The target is an SRPBCC family protein from Streptosporangiales.

Target sequence: MPTRLAVAVETDLPPARLFEVLTDWPRHPEWMFLTTARVVAGDGRGVGSELAAFTGVGRLGFLDTMTVTRWEPPTVVAVAHTGWLVRGVGIFRIGGGRLIWAEELSLPLGSLVRPAAKLFMRWTLRRLVRAASG

Starting nanobody, numbered sequentially along its chain: ELQLVESGGGLVQAGGSLTVSCAASGSISNLIAMGWSRQAPGKERELVAEIFFDGDTKYADTVKGRFTISRDNAKNTLYLQMNSLKPEDTAMYYCAAISARRSEPDRYDYWGQGTQVTVSG

Co-folded model of the target and the binder:
Amino acid sequence: MPTRLAVAVETDLPPARLFEVLTDWPRHPEWMFLTTARVVAGDGRGVGSELAAFTGVGRLGFLDTMTVTRWEPPTVVAVAHTGWLVRGVGIFRIGGGRLIWAEELSLPLGSLVRPAAKLFMRWTLRRLVRAASG
Amino acid sequence: ELQLVESGGGLVQAGGSLTVSCAASGSISNLIAMGWSRQAPGKERELVAEIFFDGDTKYADTVKGRFTISRDNAKNTLYLQMNSLKPEDTAMYYCAAISARRSEPDRYDYWGQGTQVTVSG
């Protein structure tokens, strides 16, 4: 059964500014804990671009490979998670004074990890907003 | 295209209760979020309650403890149970939805035409 996760944070920042920071993949360490991200194919700014994000310390961690499936600046970016460990779909939506992050993932024990995952996701979004403020 | 139709509005005495419903023309199970917004004459539209596809809910401070949002994916219907109603709750109540599959900016949100709730003192 896929695990569904959705979080939202409120912000008065312009959608274009949030979209710029969100999609500047090398800046991910500024707001996503222990995570580096890079473009592995394409220009990173359109459908079909391939991305890799690693969350961890040294060599210990998780690789999250993604293909961009929606690119609608300044309001929407969506990805398909294509790894063997992290699989599913993710979307960021910006508008109405909010930043929404939703994921539908195939995760083992997904319902057991959901509360912790949502806490991390919400904390991460607040850090994104903070990074876009400066 | 997904259509949302509200019903159940009406006139109710202060302190009373009312449930409004929103019927969707298609499946709501994959919508990222659904919610209720309200607009009183001369005021801006205000988000009152929201439910995300993972079941998480959010309420405006002005209605916390009095209003309850819920949805029934099998019936493709969203509900707002309103208790302890006040004259300040008088407004047109709109159902809204956010879809994951919509890509065009002018189609990000779906809105109903609203149902009037009037609370008399």

All structures here were computed rather than measured, so every effect on binding should be read as a prediction.

## Variant 1: I98->V

Binder I98, in CDR3, lay against target R93. Predicted affinity fell with valine in its place. V98 still reached R93, so the loss may reflect a less complete fit by the shorter side chain.

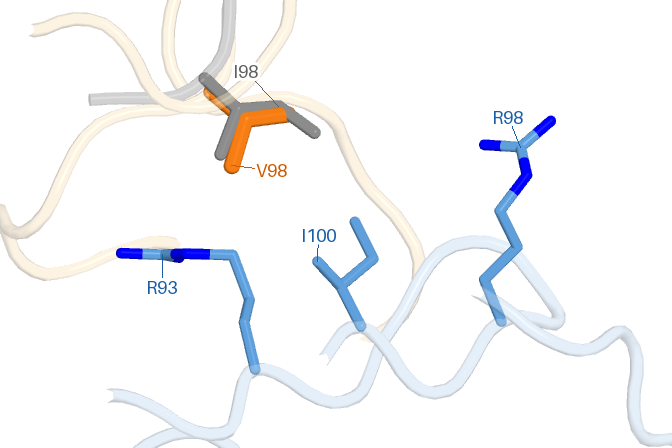
I98->V beside target R93, R98 and I100, with the old side chain gray, the new one orange and target residues blue. Throughout, dashed lines are the polar contacts of just the one model drawn; some don't hold up in repeat predictions, and the text doesn't count them.

## Variant 2: E50->W

In CDR2, E50 formed a salt bridge with target R98. The swap was strongly disfavored by the calculation, which found no reliable binding arrangement. Tryptophan probably both removed a useful charge pair and added too much bulk.

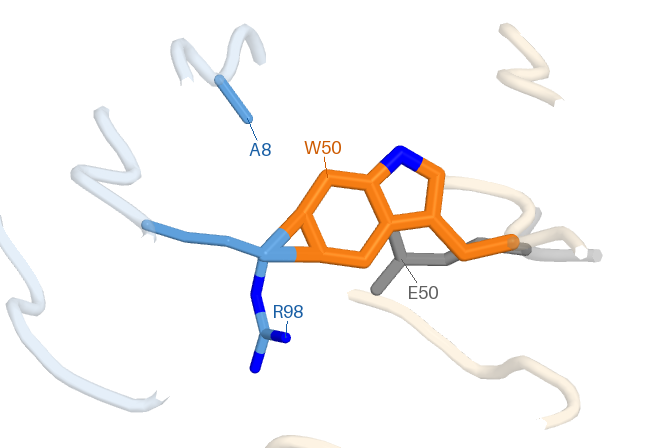
E50->W near target A8 and R98.

## Variant 3: I98->Q, S99->D, A100->W, Y108->S

Within CDR3, I98 rested on target R93, Y108 grazed it, S99 had no steady partner, and the A100 backbone hydrogen-bonded to target R70. This variant badly underperformed the starting design in silico.

W100 kept the backbone bond and spread across target V89, I91, A102 and E104. However, Q98 made only glancing contacts, and binder I32 left target I91. The lost packing may have outweighed the gain, though no swap can be blamed alone.

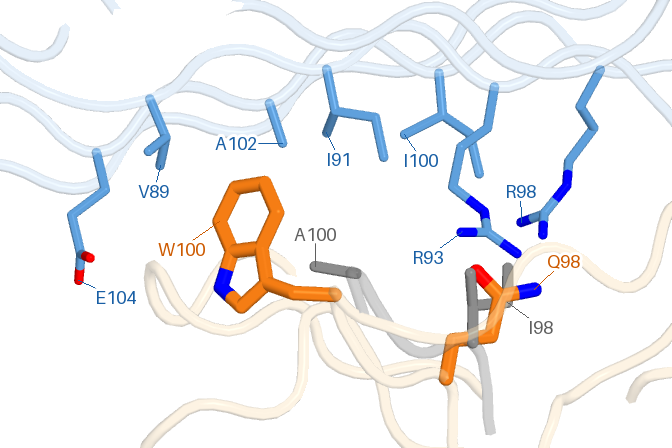
A100->W and I98->Q among target V89, I91, R93, I100, A102 and E104.

## Variant 4: F52->P

The F52 ring in CDR2 covered target strand residues A6 and A8. With proline there, predicted affinity decreased sharply. No dependable pose emerged, plausibly because proline offered less nonpolar surface and constrained the loop's backbone.

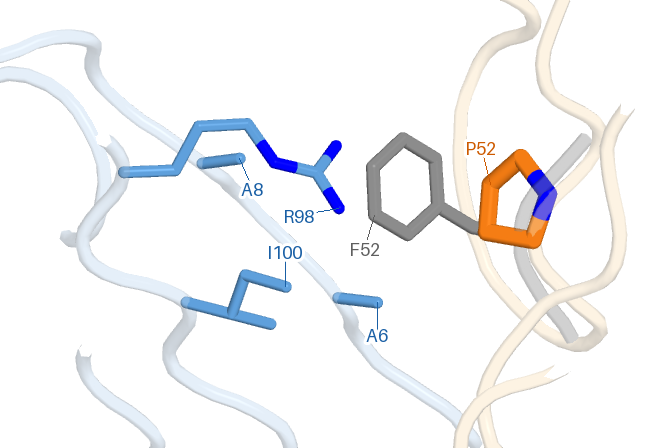
F52->P laid onto the earlier design's pose, near target A6, A8, R98 and I100.

## Variant 5: F52->L

The same ring over target A6 and A8 was next replaced by leucine. Predicted affinity rose, and this variant replaced the start as the running best.

L52 met target A6 and V7. Binder I32 gained target I100, binder F53 traded target A6 for E104, and the backbone of binder R102 bonded to target R93. Unlike proline, leucine apparently preserved the nonpolar cover while letting neighboring residues resettle.

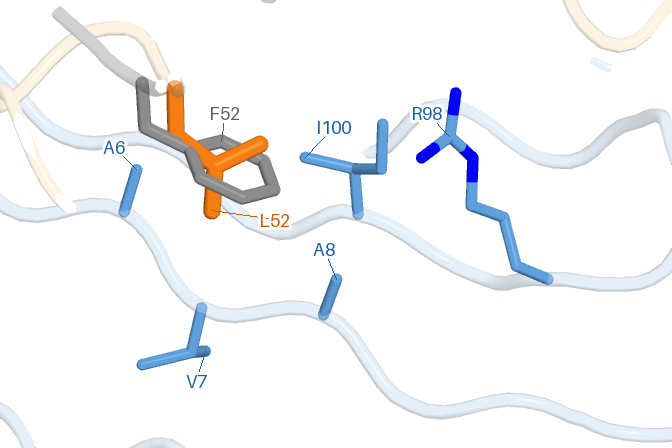
F52->L beside target A6, V7, A8, R98 and I100.

## Variant 6: I32->F, A100->D, S103->R, D109->Q

I32 in CDR1 touched target I91 and I100. In CDR3, A100 bonded through its backbone to target R70, S103 engaged target E72, T75 and V76, and D109 paired with target R93. The variant was expected to be a much weaker binder than the running best.

F32 widened its contacts and D100 gained a salt bridge to target R70, but the pose shifted. R103 found no steady partner, and Q109 lost the salt bridge. Together, these disruptions probably cost more than the new contacts repaid.

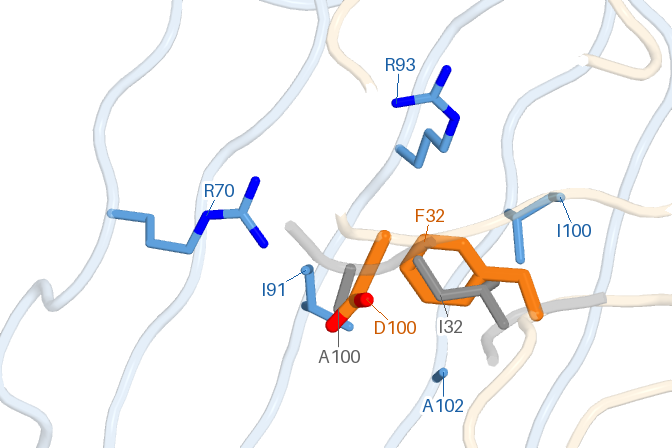
I32->F and A100->D with target R70, I91, R93, I100 and A102.

## Variant 7: E104->S

The binder's E104, in CDR3, made a backbone hydrogen bond to target R93. The serine variant outperformed the running best in silico and was carried forward.

The bond persisted, while binder F53 returned from the target's E104 to its A6. The glutamate side chain was apparently unnecessary, although the contacts did not clearly explain the gain.

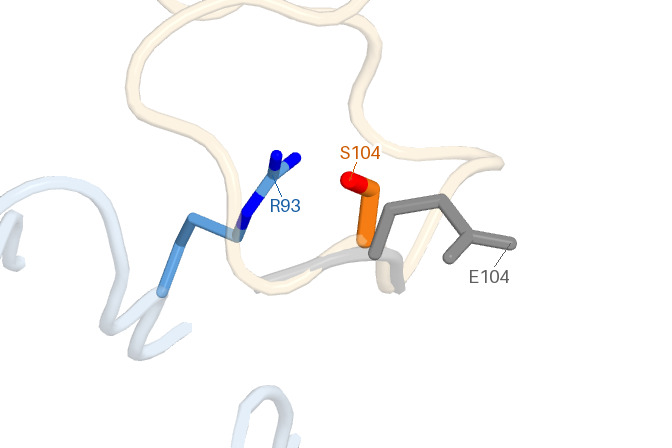
Binder E104->S beside target R93.

## Variant 8: R102->G

Binder R102 also held target R93 through its backbone. Predicted affinity was essentially unchanged with glycine, and the swap was not kept.

G102 retained that bond, and both it and binder R101 gained backbone bonds to target R70. Binder S103 lost packing and D106 lost a backbone bond, so the effects may have canceled.

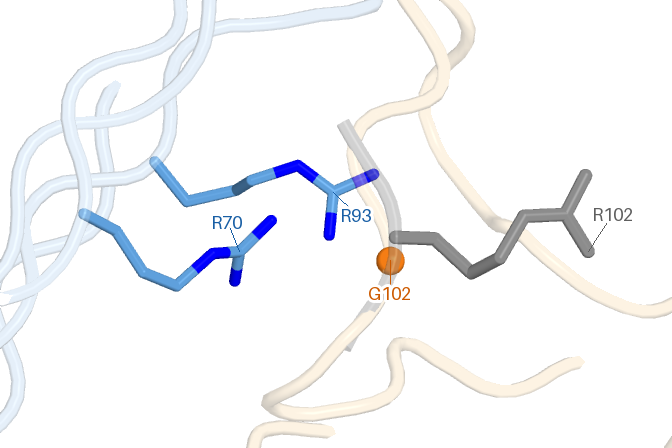
R102->G with target R70 and R93.

## Variant 9: A33->I, L52->F, I98->V, R102->G

A33 in CDR1 had no steady contact, L52 lay on target A6 and V7, and I98 and R102 both engaged target R93. The combination was favored by the calculation, and all four swaps entered the running best.

I33 and V98 converged on target I100, F52 spanned target A6 through A8, and the G102 backbone bonded to target R70 and R93. Binder I32 moved from target I91 and I100 to A102, while binder N30 lost its bond to target R4.

Shared packing around target I100 was a plausible cause, but no swap was isolated. Valine at 98 and phenylalanine at 52 had each trailed in earlier comparisons, so either their effects depended on context or other gains outweighed them.

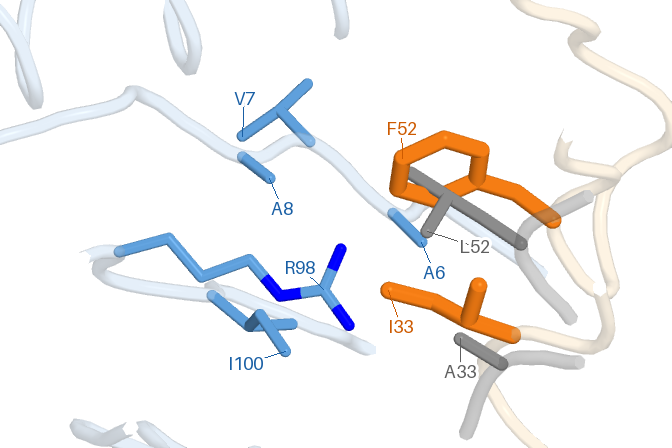
L52->F and A33->I against target A6, V7, A8, R98 and I100.

## Variant 10: E50->Q, D54->Y, D106->Q, R107->Q

Binder E50, D54 and R107 formed salt bridges with target R98, K118 and E10, respectively. D54 also bonded to the backbone of target A6, whereas D106 merely brushed target G95 and G96. Predicted affinity fell steeply.

The binder could not be placed with confidence. Removing several complementary charges was the likely cause, though their separate contributions remained unknown.

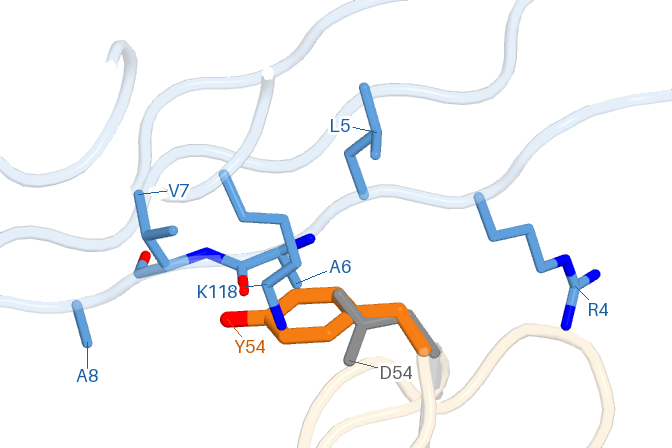
D54->Y laid onto the earlier design's pose, beside target R4 through A8 and K118.

## Variant 11: N30->G, T57->L, R101->E, R107->P

Binder N30 skimmed target R4, T57 lacked a steady contact, and the R101 backbone bonded to target R70. R107 paired with target E10 and hydrogen-bonded to target G96 and R98. The calculation disfavored this set.

P107 kept only packing against target G96, while contacts at the other three positions were unchanged. That pointed toward the loss of R107 without proving it.

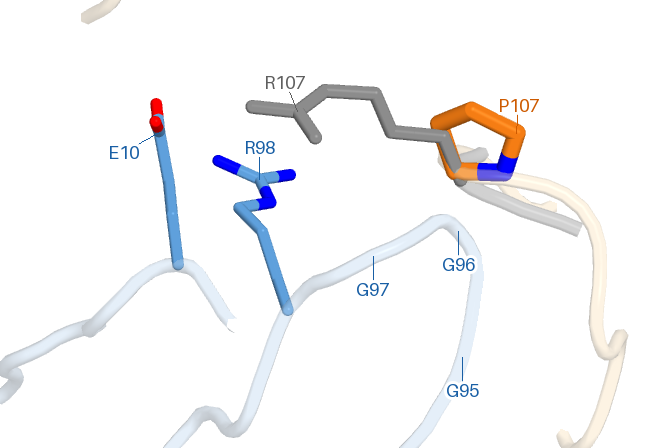
R107->P near target E10 and G95 through R98.

## Variant 12: P105->Q

P105 in CDR3 shared a backbone-to-backbone hydrogen bond with G96 in a target loop. Glutamine performed about equally in silico, so proline stayed. The bond survived, and added contact with target T75 seemingly contributed little.

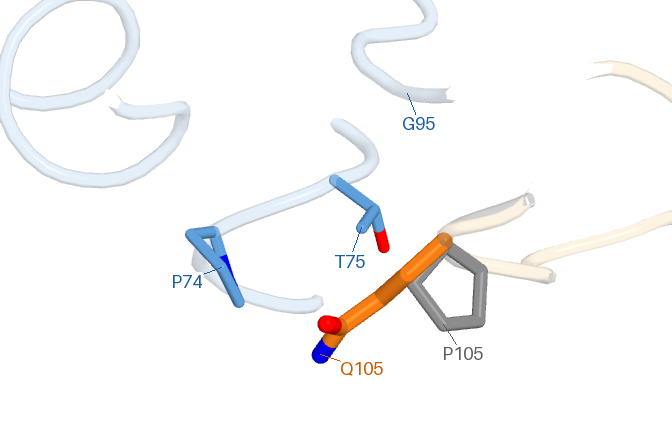
P105->Q beside target P74, T75 and G95.

## Variant 13: I33->V

Binder I33 sat against target I100. Trimming it left predicted affinity about level, and isoleucine was retained.

V33 only grazed target R98 and I100, and binder F52 and R107 also gave up some contact. A hydrogen bond gained between binder S103 and target E72 may have compensated.

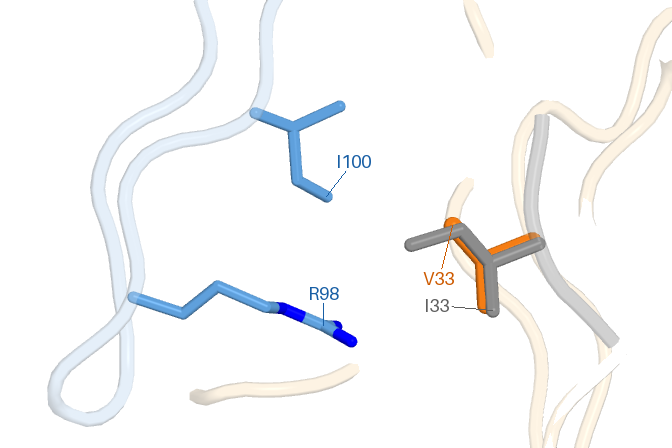
I33->V next to target R98 and I100.

## Variant 14: R101->Y

R101 in CDR3 reached target R70 through a backbone hydrogen bond. The calculation showed no clear preference, leaving the running best in place. Y101 scarcely met R70, suggesting that this particular bond was dispensable.

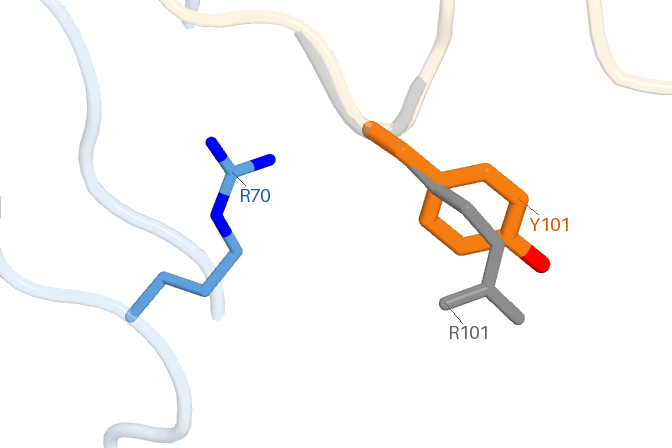
R101->Y beside target R70.

## Variant 15: V98->W

Binder V98 nestled against target I100. Tryptophan made predicted affinity decrease greatly. W98 touched target R93 and I100, and binder N30 regained its bond to target R4, but binder F52 lost target V7. The ring may have crowded a site suited to smaller side chains, although contacts alone did not explain so large a drop.

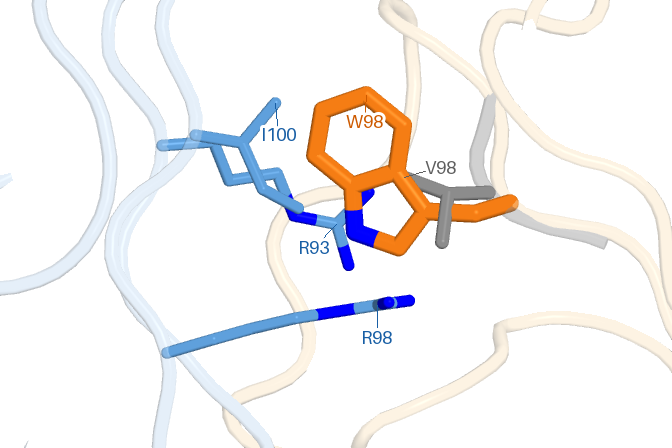
V98->W among target R93, R98 and I100.

## The final design

Variant 9 was the overall best and was expected to be a far stronger binder than the start. Its net swaps were A33->I, I98->V, R102->G and E104->S.

Final sequence: ELQLVESGGGLVQAGGSLTVSCAASGSISNLIIMGWSRQAPGKERELVAEIFFDGDTKYADTVKGRFTISRDNAKNTLYLQMNSLKPEDTAMYYCAAVSARGSSPDRYDYWGQGTQVTVSG

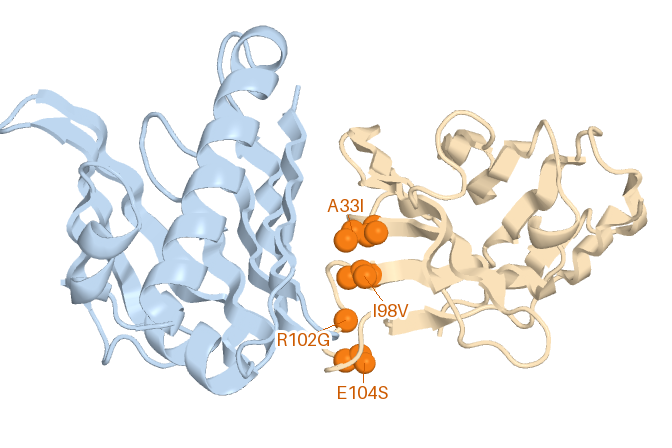
The final complex, with the target pale blue, the binder pale orange and side chains that differ from the start as orange spheres.

## What the target wants

The predictions favored complementary charges around a nonpolar patch on the target's strands. Acidic binder residues E50, D54, D56 and D109 faced target R98, K118, R122 and R93, while binder R107 answered target E10. Most of these were changed only in groups, and D56 was never varied.

Over target A6, the models favored leucine or phenylalanine at binder position 52, alongside F53. Near target I100 and A102, they favored modest branched side chains: isoleucine at binder position 32, and isoleucine or valine at 33 and 98.

Binder residues 99 to 105 engaged target R70, T75, R93 and G96 mainly through backbone bonds. Serine was preferred to glutamate at binder position 104, while 101, 102 and 105 tolerated the single swaps tried.

The calculations argued against tryptophan at binder position 50 or 98, proline at 52 and probably 107, and giving up established salt bridges for extra contact area.